The target was a DUF5655 domain-containing protein from Actinomyces, and the sequence used may represent a single domain of it.

Target sequence: MTALLHHKVYGYGARSCRCGGYWKNAVDNRGRPYLTKEMSELRARNISEDEWQMLLAEVQQLLRDAEAGRLNYDNSYTKGVVCKAQSAHDVLEARLELTVNLDGEQRHLRLYFTEPDDEDRLLLSLSFRHKRGGKRGLEEQDEHIAEAQRRFESWAQTP

The starting design was a 71-residue minibinder with three helices.

Starting sequence: PRRRGGRRIVSPEEIEELLEAARRLFEAKVGRPASEEMLAIMRDYGEKAADELDPEEAVEDALLAGLLSYR

The site on the target was largely helical, with nonpolar residues (L35, M39, W52, L56, V59, L63) bordered by polar and charged ones (T36, S40, R43, Q53, Q60, R64, E67). Alongside lay a basic loop comprising R30, G31, R32 and P33. All structures and outcomes described here were computational predictions, not experimental measurements. Each design added a mutation to the parent, the best design up to that point, and was compared with it.

## Design 1: L68→I

The binder bearing L68→I was predicted to engage the target less tightly than the parent. L68, on binder helix 3, had rested against target L35, M39, V59 and L63. Isoleucine is equally large but branches closer to the backbone, which may have suited this patch or the helix less well. The variant could not be placed with confidence, so its contacts were unknown.

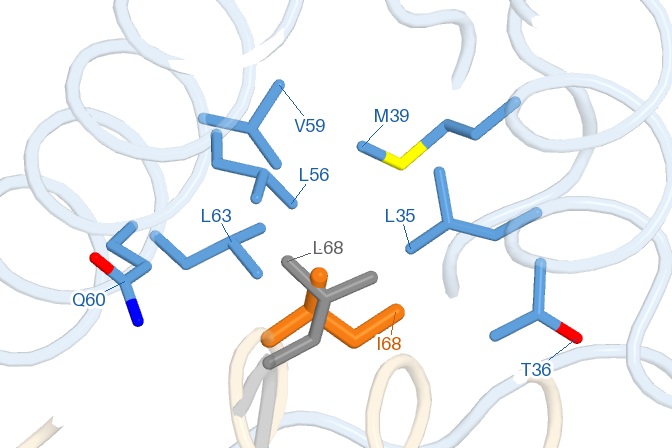
L68→I near target L35, M39, V59 and L63, with the old side chain in gray, the new one in orange and target residues in blue. Here and below, any dashes link polar atoms that lie close in one sampled model; some don't hold up in repeat predictions, and the text doesn't count them.

## Design 2: E52→D

Placed in the parent, E52→D left predicted binding about where it was. E52, on binder helix 2, had formed salt bridges with target R30 and R32. The shorter aspartate still lay against R30 and paired with it, but no longer with R32. A hydrogen bond from binder Y70 to target R64 also disappeared. Pairing with R30 alone appeared sufficient at this position.

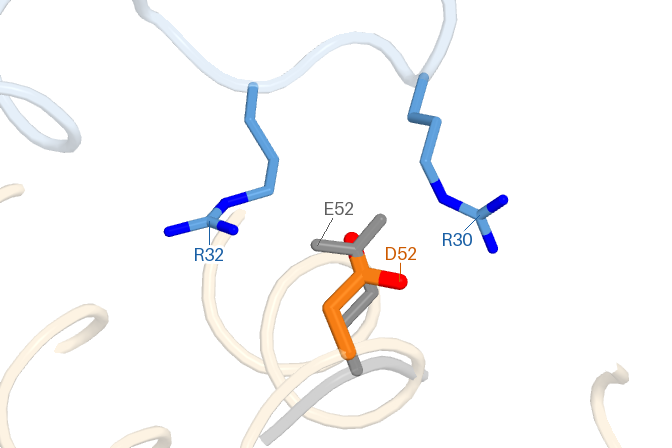
E52→D with target R30 and R32.

## Design 3: L68→Y

The computed effect of L68→Y on binding was strongly unfavorable. No reliable pose emerged to compare with leucine's packing. Tyrosine would have brought a rigid ring and a hydroxyl to the nonpolar patch around target M39, plausibly crowding it and burying a polar group without a partner.

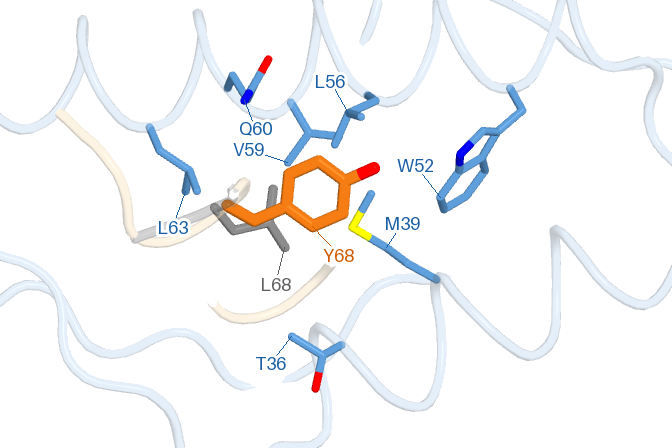
L68→Y, with the variant superimposed on the parent's pose, near target M39, L56, V59 and L63.

## Design 4: R7→Q

In simulations of the complex, the R7→Q variant was predicted to bind about as favorably as the parent. R7, in the binder's N-terminal loop, had sat near the like charge of target R30. Glutamine removed that charge and made no persistent contact, and the bond from binder Y70 to target R64 was again absent. Any repulsion was probably minor, as might be expected for an exposed loop.

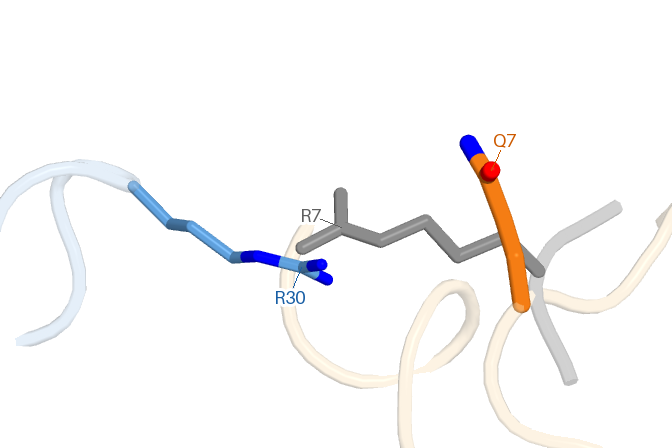
R7→Q with target R30.

## Design 5: M38→I

Relative to the parent, M38→I was predicted to be beneficial for binding. Neither side chain at this position on binder helix 2 held a contact with the target, and the only change at the interface was loss of the bond from binder Y70 to target R64. The contacts therefore did not explain the gain, which may have arisen within the binder's own fold. M38→I was carried forward.

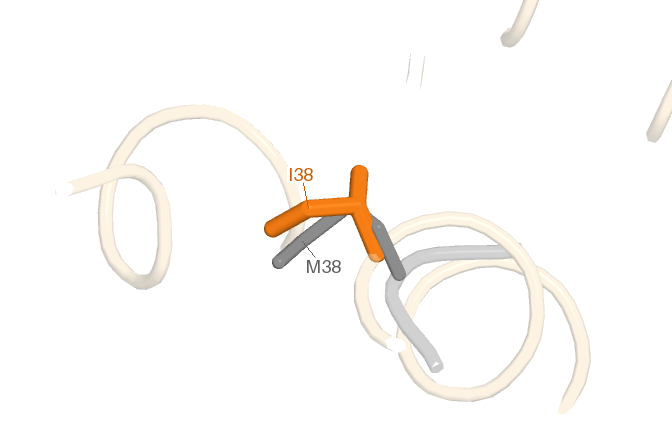
M38→I, with no target residue close enough to be drawn.

## Design 6: K29→E

The binder bearing K29→E was expected to engage the target far less tightly than the parent. K29, on binder helix 1, had donated a hydrogen bond to target Q53, and the variant had no dependable binding pose. Glutamate is shorter, opposite in charge and normally unable to donate that bond. Any of these differences could have contributed, as could altered charge interactions within the binder.

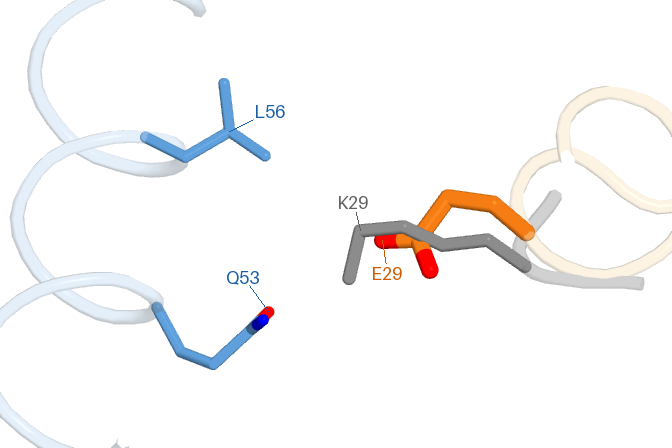
K29→E with target Q53 and L56.

## Design 7: K48→A

Introducing K48→A left modelled binding essentially unchanged. K48, on binder helix 2, had leaned on target G31 and hydrogen-bonded to its backbone. Alanine gave up the bond but stayed against the glycine, suggesting that close approach to the loop mattered more than the lysine's amino group.

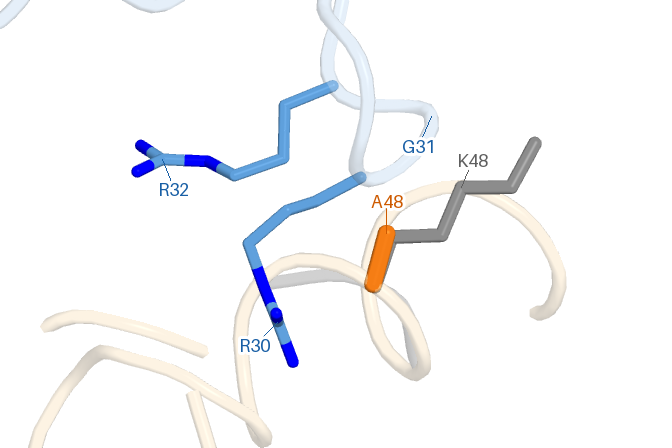
K48→A with target R30, G31 and R32.

## Design 8: K48→Q

The predicted effect of K48→Q on binding was unfavorable. Where lysine had bonded to and packed against target G31, glutamine only grazed R30, G31 and R32. Because alanine had been tolerated, losing the charge or the hydrogen bond could not alone account for the decline. Weaker packing on G31 was the likelier cause.

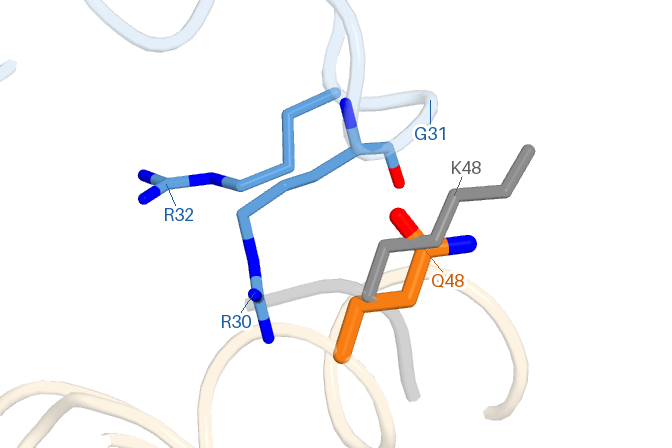
K48→Q with target R30, G31 and R32.

## Design 9: L68→F

In simulations, the L68→F variant was predicted to bind less favorably than the parent. Phenylalanine kept target M39, V59 and L63, exchanged L35 for L56 and Q60, and made a backbone hydrogen bond to N25. Binder K29, L64 and Y70 gained packing on target L56, S40 and W23, respectively. However, binder K48 lost its hold on target G31, and binder L67 lost its backbone bond to target Q60. The ring seemed to be accommodated only by shifting the binder, at a cost the new contacts did not repay.

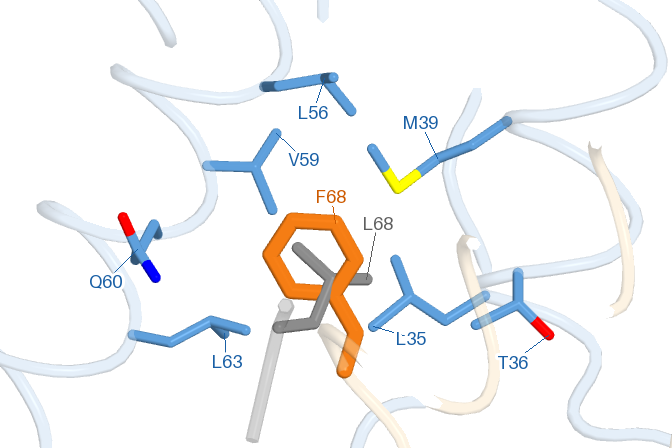
L68→F with target L35, M39, L56, V59, Q60 and L63.

## Design 10: L64→M

L64→M was predicted to be highly detrimental to binding relative to the parent. L64, one turn before L68 on binder helix 3, had nestled against target T36, M39 and W52. The variant's position on the target was too uncertain to assign contacts. Since methionine is also hydrophobic, the result suggested a need for leucine's compact, branched shape.

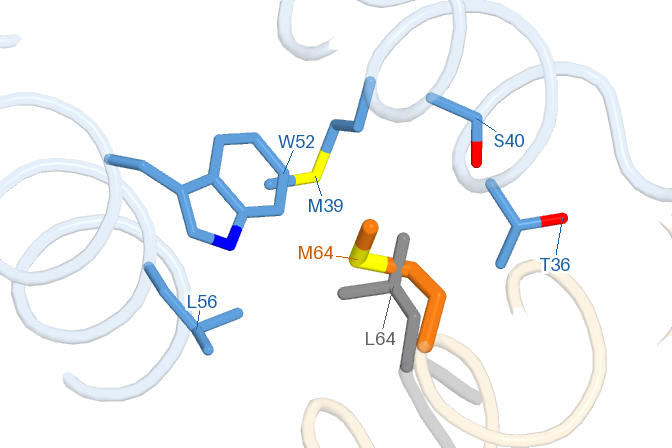
L64→M with target T36, M39, S40, W52 and L56.

## Design 11: G46→L

The binder bearing G46→L was predicted to engage the target much more tightly than the parent. Position 46, on binder helix 2, made no lasting target contact before or after, but its neighbors rearranged. Binder A49 came to rest on target R32, and binder D51 formed a salt bridge with target R30. Binder K48 traded its bond to the G31 backbone for one from its own backbone to R30. Binder E60 lost its salt bridge with target R43, and binder L68 its packing on target V59.

Glycine tends to destabilize helices, so leucine may have firmed up helix 2 or its packing within the binder, seating it better against the basic loop. G46→L joined M38→I in the parent.

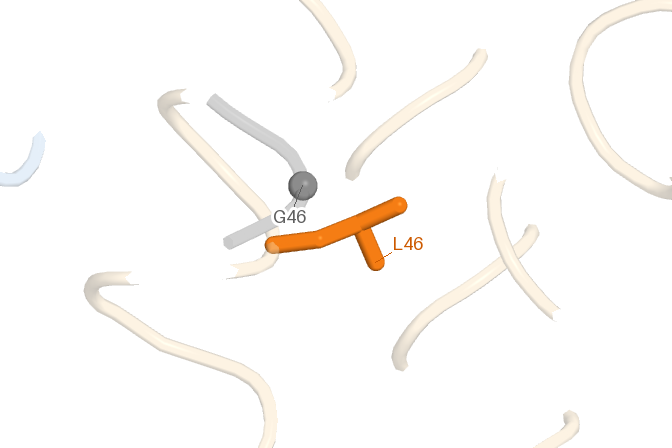
G46→L, with no target residue near enough to be shown.

## Design 12: A49→S

Placed in the parent, A49→S shifted predicted binding favorably. Alanine, on binder helix 2, had packed against target R32, whereas serine only brushed it. Binder K48 now packed on R32, while binder L67 lost its packing on target L56. A small polar residue may have suited this charged environment, but serine formed no hydrogen bond to the target, and the contacts did not clearly explain the gain. A49→S was carried forward.

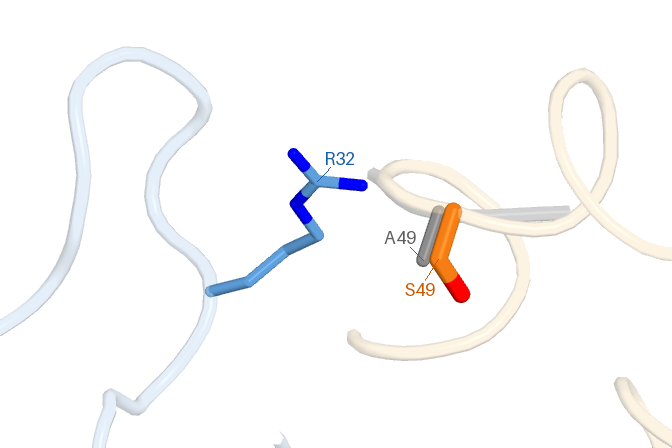
A49→S with target R32.

## Design 13: L67→E

The computed effect of L67→E on binding was negligible. L67, on binder helix 3, had held target Q60 through a backbone hydrogen bond. Glutamate preserved this and lay against target L56. Binder E60 also gained a backbone bond to target R43, and binder R71 packed on target R64. The tolerance of a charge suggested that position 67 was partly exposed.

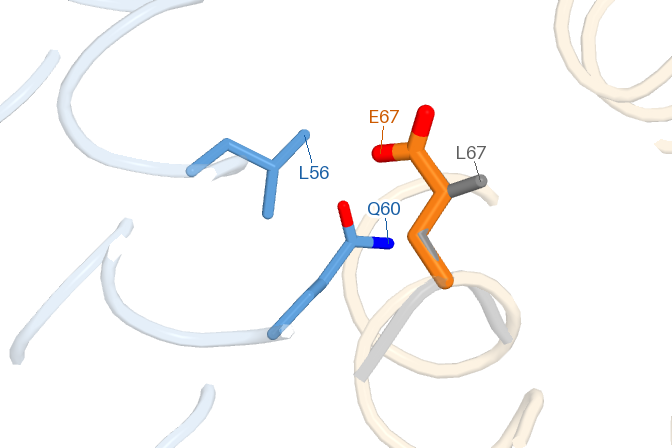
L67→E with target L56 and Q60.

## Design 14: L67→D

In simulations, the L67→D variant was predicted to bind about as well as the parent. Aspartate likewise kept the backbone bond to target Q60 and touched L56, consistent with a position that acted mainly through its main chain. The bond from binder K29 to target Q53 was lost without evident penalty, so its loss alone was unlikely to explain the K29→E result.

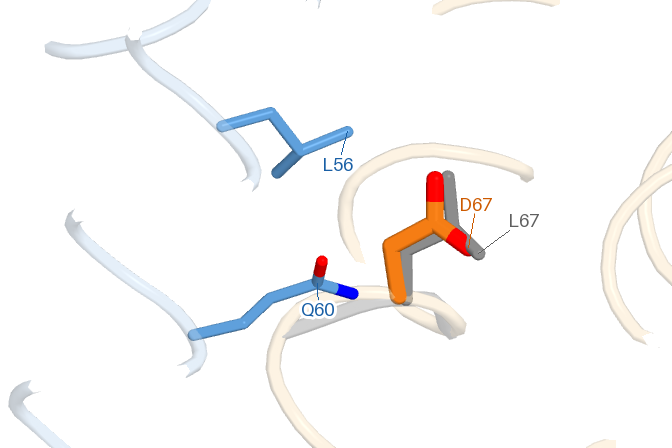
L67→D with target L56 and Q60.

## Design 15: S49→L

Relative to the parent, S49→L was expected to be severely detrimental to binding. Serine had made only glancing contact with target R32, while leucine pressed against both R30 and R32. Binder K48 lost its packing on target G31 and R32, although binder L67 regained target L56. The larger side chain probably propped helix 2 away from the loop, which alanine and serine were small enough to avoid.

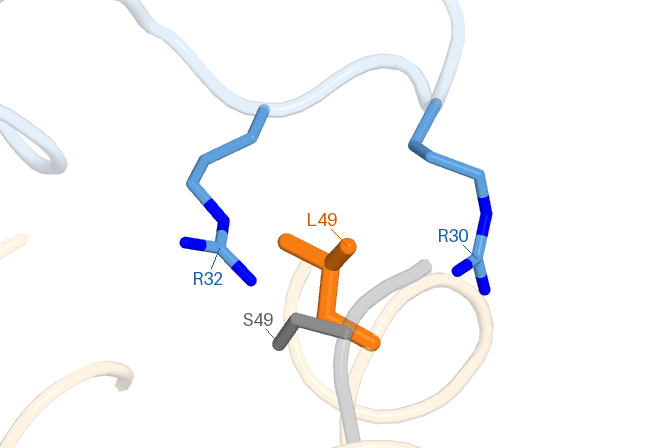
S49→L with target R30 and R32.

## Design 16: K48→R

The binder bearing K48→R was predicted to engage the target about as tightly as the parent. Arginine retained lysine's backbone bond to target R30 and its packing on G31 and R32, and added a side-chain bond to the R30 backbone. The extra bond brought no clear benefit. This agreed with the earlier mutations here, in which outcomes followed packing on G31 more closely than hydrogen bonding.

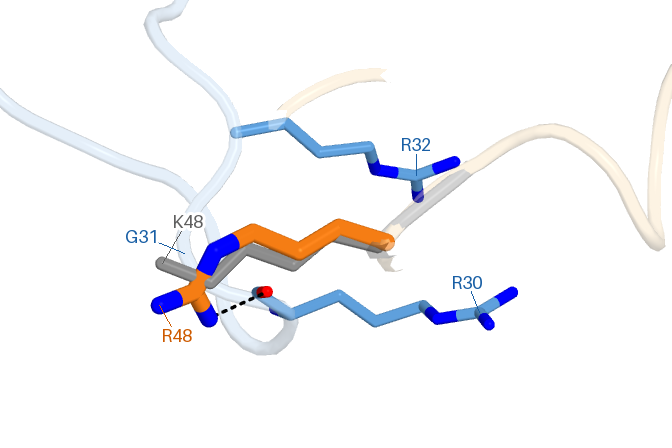
K48→R with target R30, G31 and R32.

## Design 17: L68→Q

Introducing L68→Q shifted modelled binding sharply for the worse. In this parent, leucine packed on target L35, T36 and M39. Glutamine stayed against L35 and T36 and hydrogen-bonded to T36, but lost M39. That bond apparently could not offset placing an amide in a mostly nonpolar patch. Together with the isoleucine and aromatic variants, this suggested that both hydrophobicity and shape mattered at position 68.

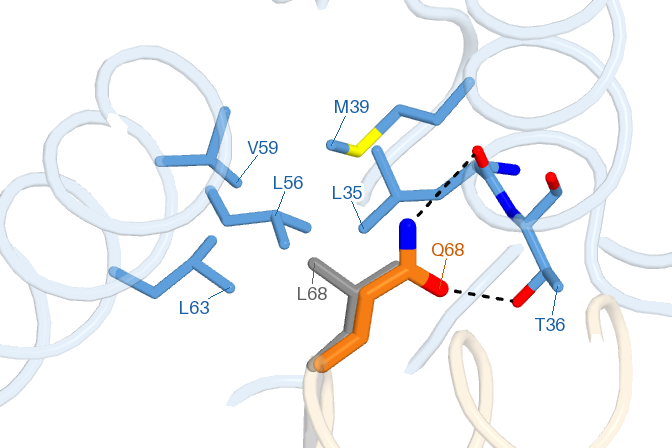
L68→Q with target L35, T36, M39, V59 and L63.

## Design 18: E60→D

The predicted effect of E60→D on binding was neutral. E60, on binder helix 3, had already lost its salt bridge with target R43 when G46→L was introduced. Both acidic side chains made only marginal contact with R43, so shortening the residue presumably left little to lose.

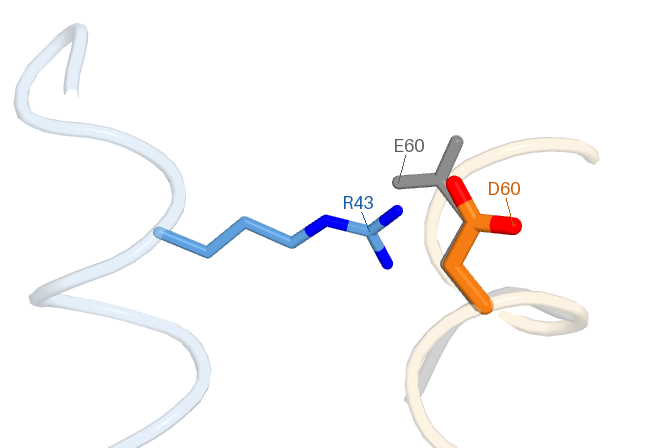
E60→D with target R43.

## Design 19: L64→P

In simulations, the L64→P variant was predicted to bind far less favorably than the parent. Leucine had packed on target T36, M39, S40 and W52, of which proline retained only W52. Binder L68 moved from target T36 toward V59, and binder R71 lost its packing on target E67. Like methionine, proline lacked leucine's shape, and without a backbone amide hydrogen it probably also distorted helix 3.

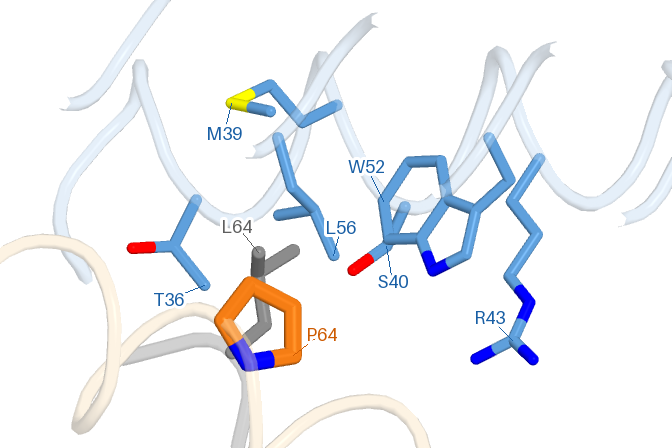
L64→P with target T36, M39, S40, R43, W52 and L56.

## Final design and preferences of the target

The best design overall was design 12, which carried M38→I, G46→L and A49→S. It was predicted to bind far better than the starting design, with a confidently modelled interface.

Final sequence: PRRRGGRRIVSPEEIEELLEAARRLFEAKVGRPASEEILAIMRDYLEKSADELDPEEAVEDALLAGLLSYR

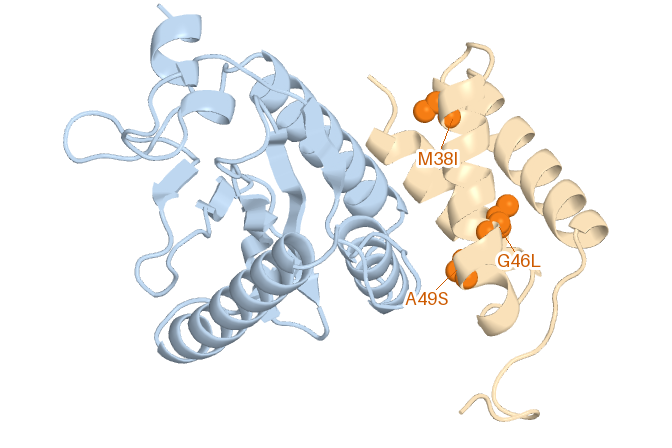
The final complex, with the target in pale blue, the binder in pale orange and side chains that differ from the start as orange spheres.

The predictions favored leucine at binder positions 64 and 68, covering target L35, T36, M39, S40 and W52. Every replacement tried there was unfavorable, including other hydrophobic residues. They also favored lysine over glutamate at binder position 29, facing target Q53.

At the target's basic loop, the predictions favored a closely seated helix 2. This meant a small residue at binder position 49, preferably serine, and one at 48 that stayed against target G31, as lysine, arginine and alanine did. Leucine at 49 and glutamine at 48 were disfavored. Binder D51 and E52 supplied complementary charges for target R30 and R32. Binder Y45 on target R32, P33 and T36, binder D61 on target S40, and binder R71 on target E67 added further contacts, although these positions and D51 were never varied.

Binder positions 7, 52, 60 and 67 tolerated the mutations tried, and added contacts did not reliably improve predicted binding. The predictions instead favored isoleucine at 38 and especially leucine at 46, positions outside the interface that probably helped by supporting the binder's own structure.